# Nanobody variants against a DUF5678 domain-containing protein

The target was a DUF5678 domain-containing protein, and the sequence used here may represent just one domain of it. Its modelled binding site was a largely hydrophobic surface formed mostly by helices, together with a loop and a short stretch of strand.

Target sequence: MSKEEIVKKNLDLHAEFMRYAFEHPGVFDQIPKGATLVILPDDEPELYKENLKVVEAQKAKGLPVVIVRMQVPKPVVPSLEVVGA

The binder was a 126-residue nanobody (VHH) with this starting sequence: QVQLVESGGGLVQPGGSLRLSCAASGFTPTPFTNDYMGWFRQAPGQGLEAVAAILVSSGTTYYADSVKGRFTISRDNSKNTLYLQMNSLRAEDTAVYYCAAFRISLRVPRSMEIYWGQGTLVTVSS

In silico complex, binder last:
């Protein structure tokens, strides 16, 4: 996964989190002031590993981090059935 | 180092207007970040509600259904100030209003920083 792909995918994840948070602002009750928030996408193993590096780096520095676990939004895949002519 | 300071709250009658301001310091939007700023509110005994937000880079806005058509979010880049114009105020708009900023760093693209102001009280009462 290129650096450019990682950036784009993370921008998409953050946009989806913000969309959710605007509809469910109670999520912010769990986030300390000034905390760094990192999203770990459970259904994207390569991106998950890349983002986990940030969590580990922040922990090594003794800095607070909030982990958001979510799944990458996926397109609806319709099922088609052709009946009679 | 980031500070957000709200002002413009007060007592107003139903149907009135107020303009909230949020002066930001230490928060300089750049083309290398994907920053949101927004207004949230909390009424006595209620949970936090998102009111409006703006994506700084594009100017794309988001509004809660309860305020659409009555409230307008805007930003003055030269003053580094976020505004909320509140028209046609109702008693249910009574709350402490908070300014927030959300910074997504493109240098560490896997993280977001969240900053909150102290809040400004808006009371809508006859």

All structures and binding outcomes described here came from a model, and none was measured. Residues are numbered sequentially along each chain, without an antibody numbering scheme. Each step mutated the baseline, meaning the best design up to that point, and was compared with it.

## CDR3 where the target's helix and strand meet

Step 1 made the mutation Met112→Gln in the binder's CDR3, and predicted affinity decreased. Methionine had rested against the target's His14, Phe17 and Met18, while its backbone formed a hydrogen bond with the backbone of target Leu37. Glutamine kept that bond and leaned on Leu37, but it lost the helical contacts. The two side chains have similar reach, so the likely problem was a polar amide in a mostly nonpolar spot. Met112 stayed.

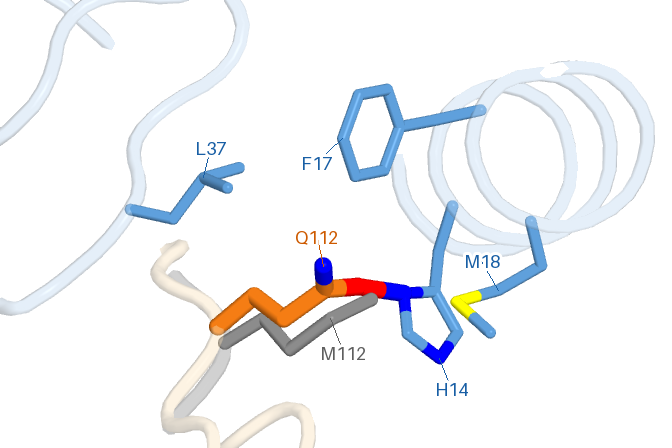
Binder Met112→Gln, with the old side chain in gray, the new one in orange, and target His14, Phe17, Met18 and Leu37 in blue. Only one of the repeated predictions is pictured each time, with dashes for its possible hydrogen bonds; the text goes by what most predictions agree on, which may be fewer bonds.

Next door, Glu113→Leu in step 2 left predicted affinity about the same. The glutamate had no consistent partner on the target, and leucine only grazed target Thr36. A hydrophobic side chain generally pays off when it becomes buried, and this position seemed to offer little burial. The mutation was not carried forward.

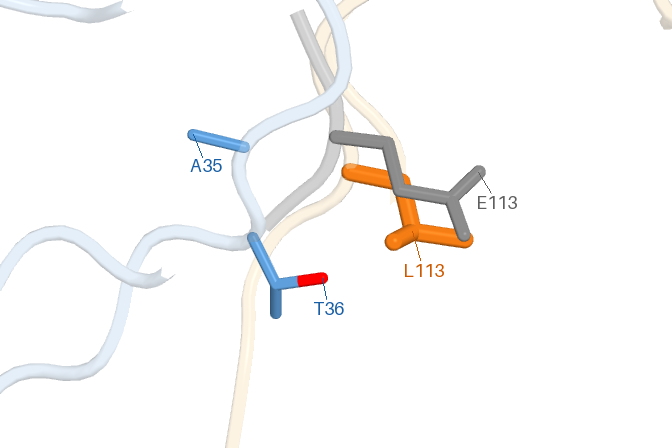
Binder Glu113→Leu beside target Ala35 and Thr36.

Step 3, Met112→Val, was predicted to diminish binding sharply. The model could not place this variant reliably, so there were no new contacts to compare with the old ones. Valine is hydrophobic, but it is short and branches next to the backbone. It plausibly could not reach across target His14, Phe17 and Met18 as methionine had.

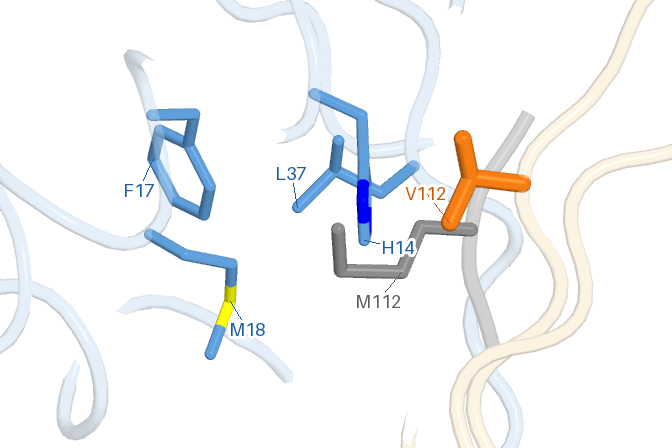
Binder Met112→Val with target His14, Phe17, Met18 and Leu37.

## CDR3 around target Met18 and Phe28

With Phe102→Asp in step 4, the nanobody was far less likely to bind, by the model. The binder's phenylalanine had lain against target Met18 and Phe28, whereas the aspartate variant had no dependable bound arrangement. The mutation removed a large nonpolar surface and put a charge in its place, which was probably costly to bury against those residues.

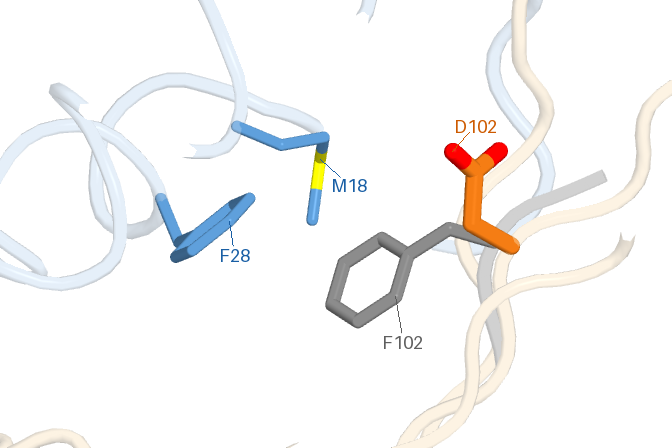
The Phe102→Asp variant laid onto the earlier design's pose, with target Met18 and Phe28.

Step 5 tried Phe102→Met, and predicted affinity was essentially unchanged. Methionine reached the same target residues, Met18 and Phe28. Elsewhere, binder Tyr36 and Phe40 lost contact with target Phe22, and binder Ala50 with target Pro25, at no apparent net cost. This suggested that position 102 could do without an aromatic ring, though the baseline kept phenylalanine.

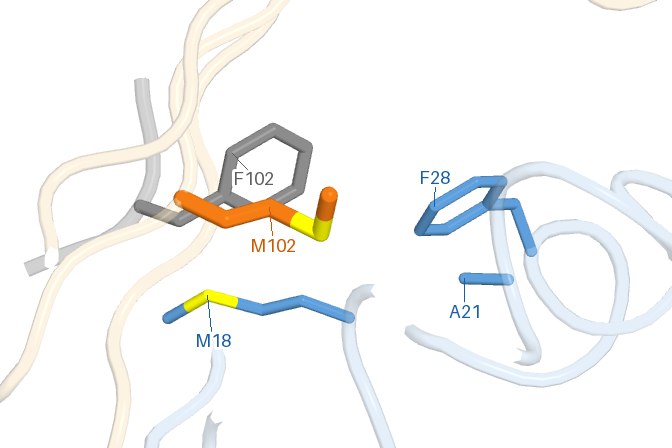
Binder Phe102→Met with target Met18, Ala21 and Phe28.

Phe102→Leu, in step 6, was expected to make little difference to affinity. Leucine held on to target Met18 and exchanged Phe28 for Phe17. Some framework contacts also dropped out: binder Phe40 with target Phe22, binder Leu48 with target Phe28, and binder Ala50 with target Pro25. Taken together, the variants at 102 implied a need for a sizeable hydrophobic side chain, with some freedom in its shape. The starting design remained the baseline.

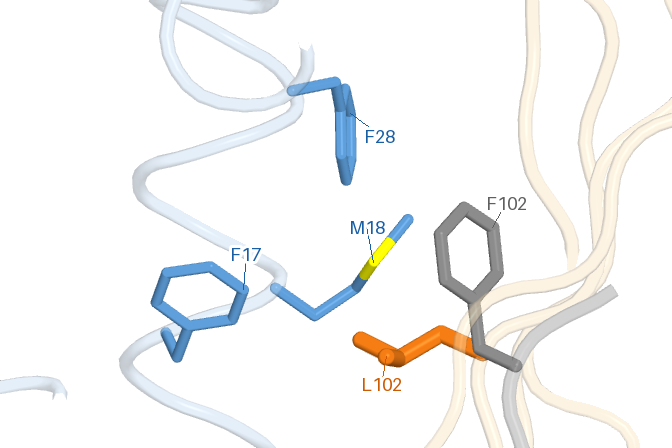
Binder Phe102→Leu with target Phe17, Met18 and Phe28.

Step 7 introduced Met112→Asp, which was expected to reduce affinity greatly. No trustworthy complex emerged, so any explanation rests on the old contacts. Aspartate is both short and charged, making it an unlikely substitute for a methionine that had reached target Phe17 and Met18. It may have combined the drawbacks of valine and glutamine.

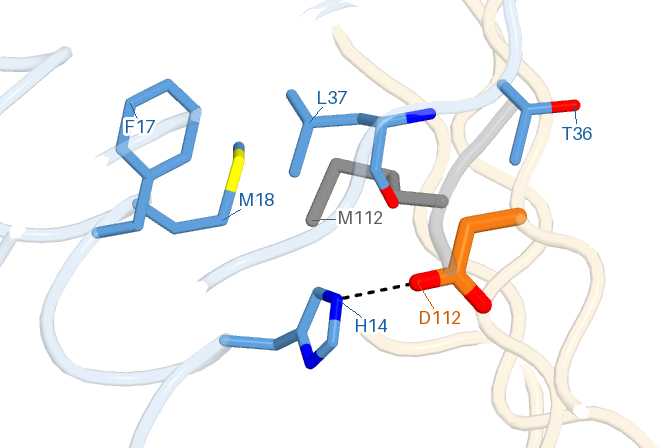
Binder Met112→Asp with target His14, Phe17, Met18, Thr36 and Leu37.

Predicted affinity decreased steeply with Ile114→Val in step 8. The binder's isoleucine had nestled against target Phe28, Ile31 and Leu37, and with valine the model was unsure how the proteins fitted together. Valine is only one carbon smaller, so the extra reach of isoleucine appeared to matter here. Without a reliable structure, the size of the effect went unexplained.

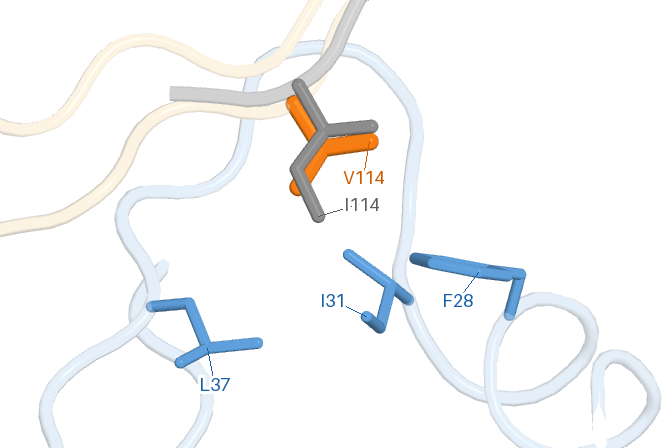
Binder Ile114→Val with target Phe28, Ile31 and Leu37.

## Along the CDR3 loop

Step 9, Val108→Pro, was predicted to boost binding. Valine had only brushed target Val54, and proline made no persistent contact, so the contacts did not explain the gain. Proline restricts backbone rotation and may have favored a loop shape that suited the site. This variant became the baseline.

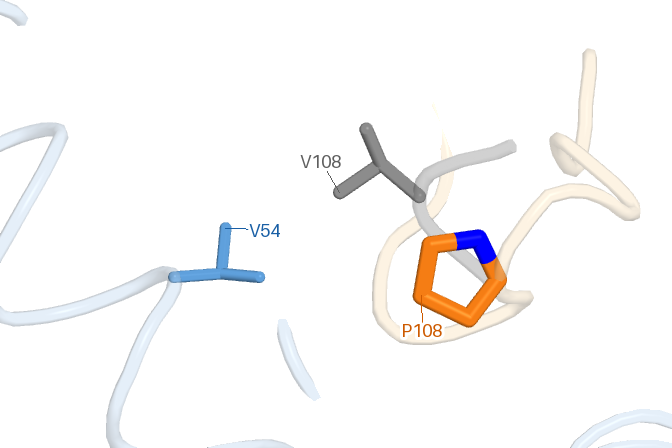
Binder Val108→Pro with target Val54.

On that background, step 10 made Met112→Phe, and predicted affinity decreased. In the new baseline, methionine touched target His14, Phe17, Met18 and Leu37. Phenylalanine kept most of these, along with the backbone hydrogen bond to Leu37, but gave up Met18 and reached Ile39. Binder Ile104 also gained contact with target Leu11. The new contacts did not compensate, perhaps because a rigid ring fitted the space less well than a flexible chain. Met112 was retained.

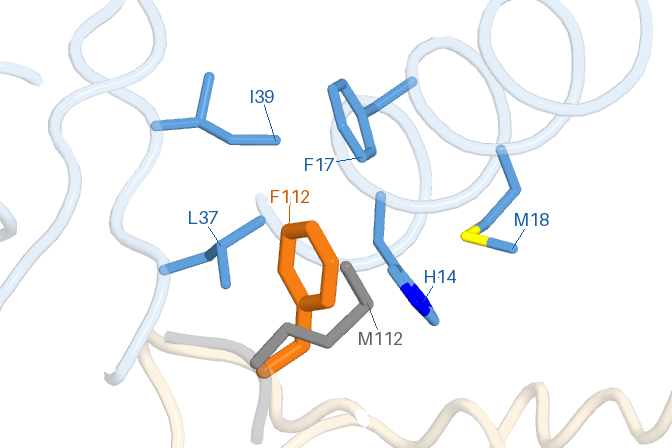
Binder Met112→Phe with target His14, Phe17, Met18, Leu37 and Ile39.

Met112→Tyr in step 11 left the nanobody much less likely to bind, by the model. The variant had no convincing placement, so the fate of methionine's packing and backbone bond could not be read. Tyrosine adds a hydroxyl to the phenylalanine ring, and that group probably needed room and a polar partner that the site could not readily supply.

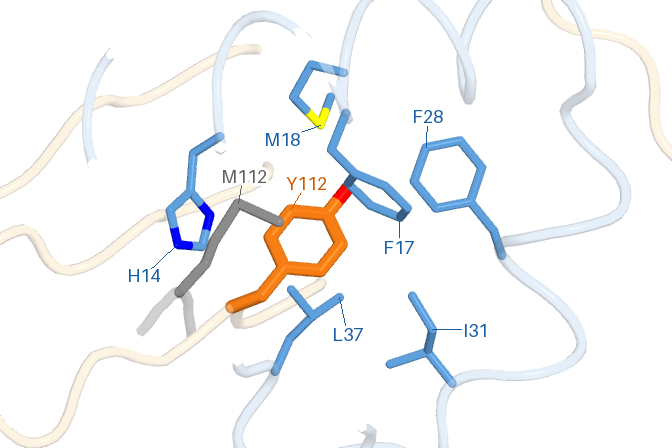
Binder Met112→Tyr with target His14, Phe17, Met18, Phe28, Ile31 and Leu37.

Step 12 brought in Ile104→Gln, a mutation predicted to diminish binding substantially. Isoleucine had sat against target His14. Glutamine kept that contact and added a hydrogen bond to the histidine, while binder Met112 lost its contact with target Phe17. A new hydrogen bond need not be a net gain, since polar groups give up water to form it. That cost, along with the disturbed packing at 112, may have outweighed the bond. Ile104 stayed.

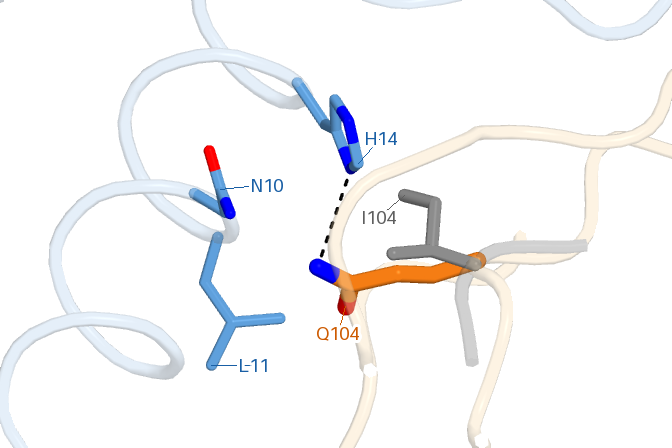
Binder Ile104→Gln with target Asn10, Leu11 and His14.

In step 13, Ile114→Val was tried on the baseline carrying Pro108, where it was expected to reduce affinity, though less drastically than in step 8. Isoleucine touched target Phe28 and Ile31 in this baseline, whereas valine maintained no contact with the target. That supported the idea that the shorter side chain fell short of the hydrophobic surface, and isoleucine was kept.

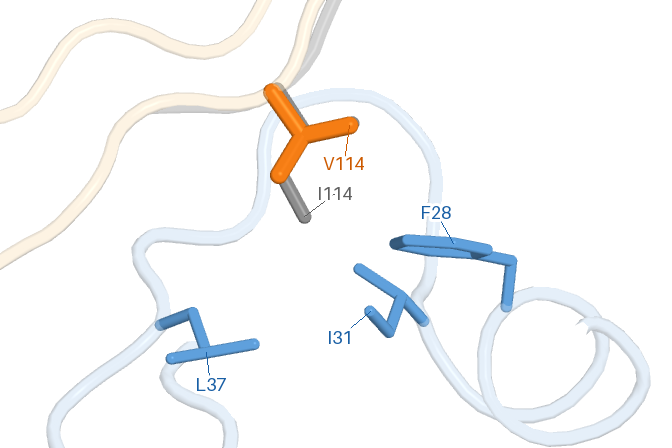
Binder Ile114→Val shown with target Phe28, Ile31 and Leu37.

Step 14 made Ser111→Gly, and predicted affinity increased. Serine had skimmed target His14, Thr36, Leu37, Val38 and Val54, and glycine kept only faint contact with His14, Thr36 and Leu37. No new interaction accounted for the gain. Glycine takes up less room and allows more backbone angles, which might have eased the loop's approach to the target strand beside binder Met112. Gly111 joined Pro108 in the baseline.

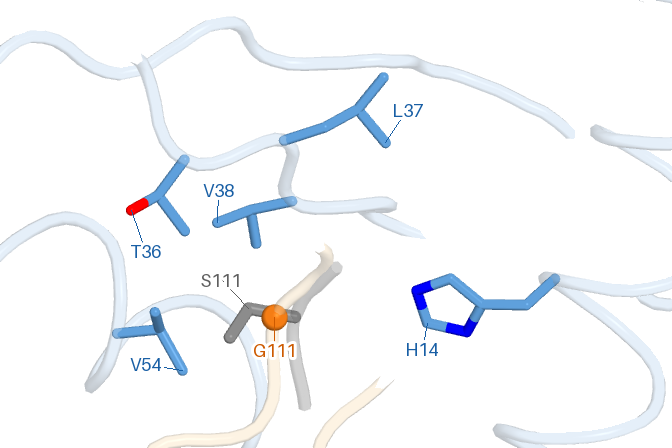
Binder Ser111→Gly with target His14, Thr36, Leu37, Val38 and Val54.

## The target's helical face, from Phe22 to Val7

Ala53→Asp in CDR2, step 15, was expected to enhance affinity. Both alanine and aspartate lay against target Phe22, and the differences appeared around them. Binder Tyr62 exchanged a hydrogen bond to the backbone of Phe22 for one to target Glu23. Binder Ala64 came into contact with Phe22, while binder Tyr36 and Phe40 lost touch with it.

The aspartate itself formed no salt bridge or hydrogen bond with the target. The benefit may therefore have come from the nanobody settling differently around Phe22, although no single contact could be credited. Asp53 was carried forward.

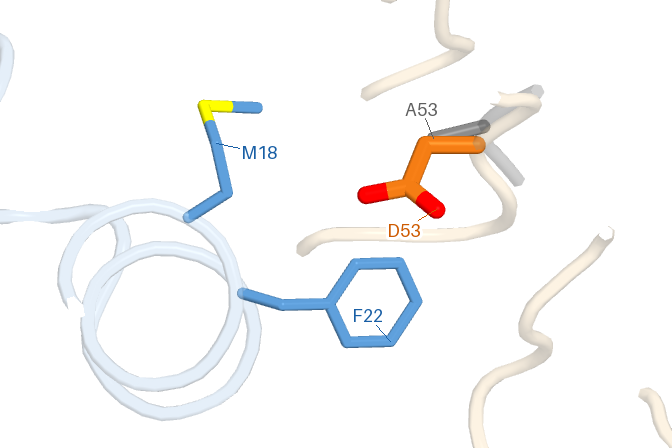
Binder Ala53→Asp with target Met18 and Phe22.

Step 16 made Leu106→Ile in CDR3, and predicted affinity held about level. Leucine had touched target Val7 and Leu11, while isoleucine reached only Val7. Binder Ala64 also lost its contact with target Phe22. This part of the interface seemed to tolerate a change in hydrophobic shape, and the baseline kept leucine.

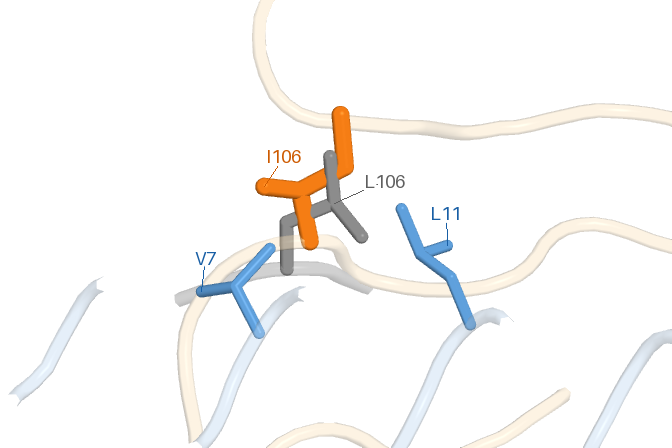
Binder Leu106→Ile with target Val7 and Leu11.

## The whole interface

The best design of the series combined Ala53→Asp, Val108→Pro and Ser111→Gly. By the model, it was far more likely to bind than the starting nanobody.

Its sequence: QVQLVESGGGLVQPGGSLRLSCAASGFTPTPFTNDYMGWFRQAPGQGLEAVADILVSSGTTYYADSVKGRFTISRDNSKNTLYLQMNSLRAEDTAVYYCAAFRISLRPPRGMEIYWGQGTLVTVSS

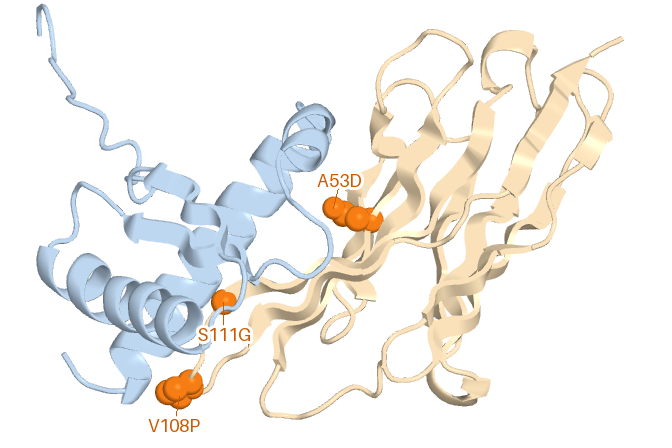
The whole final complex, with the target in pale blue, the binder in pale orange and the side chains that differ from the start as orange spheres.

The predictions favored a binder that covered the target's hydrophobic surface with well-fitted CDR3 side chains. Position 112 did best with methionine, which is long, flexible and nonpolar. It spanned target His14, Phe17, Met18 and Leu37 while its backbone paired with the strand. Position 102 accepted phenylalanine, methionine or leucine against target Met18. Isoleucine was preferred over valine at 114, against target Phe28 and Ile31, and over glutamine at 104, against target His14. Either leucine or isoleucine served at 106.

Around that core, the binder's framework residues Phe40, Leu48 and Trp116 covered the patch formed by target Pro25 and Phe28. Binder Ala50, Asp53, Tyr62 and Ala64 surrounded target Phe22, and Asn34 and Tyr36 in CDR1 met target Leu11 and Met18, respectively. Of these binder positions only 53 was varied, with aspartate favored over alanine. The predictions also favored proline at 108 and glycine at 111, possibly for their effects on loop shape, since neither made much contact.

The changes to avoid, by the model, were polar or charged replacements like those tried at 102, 104 and 112, shorter side chains at 112 and 114, and aromatic rings at 112.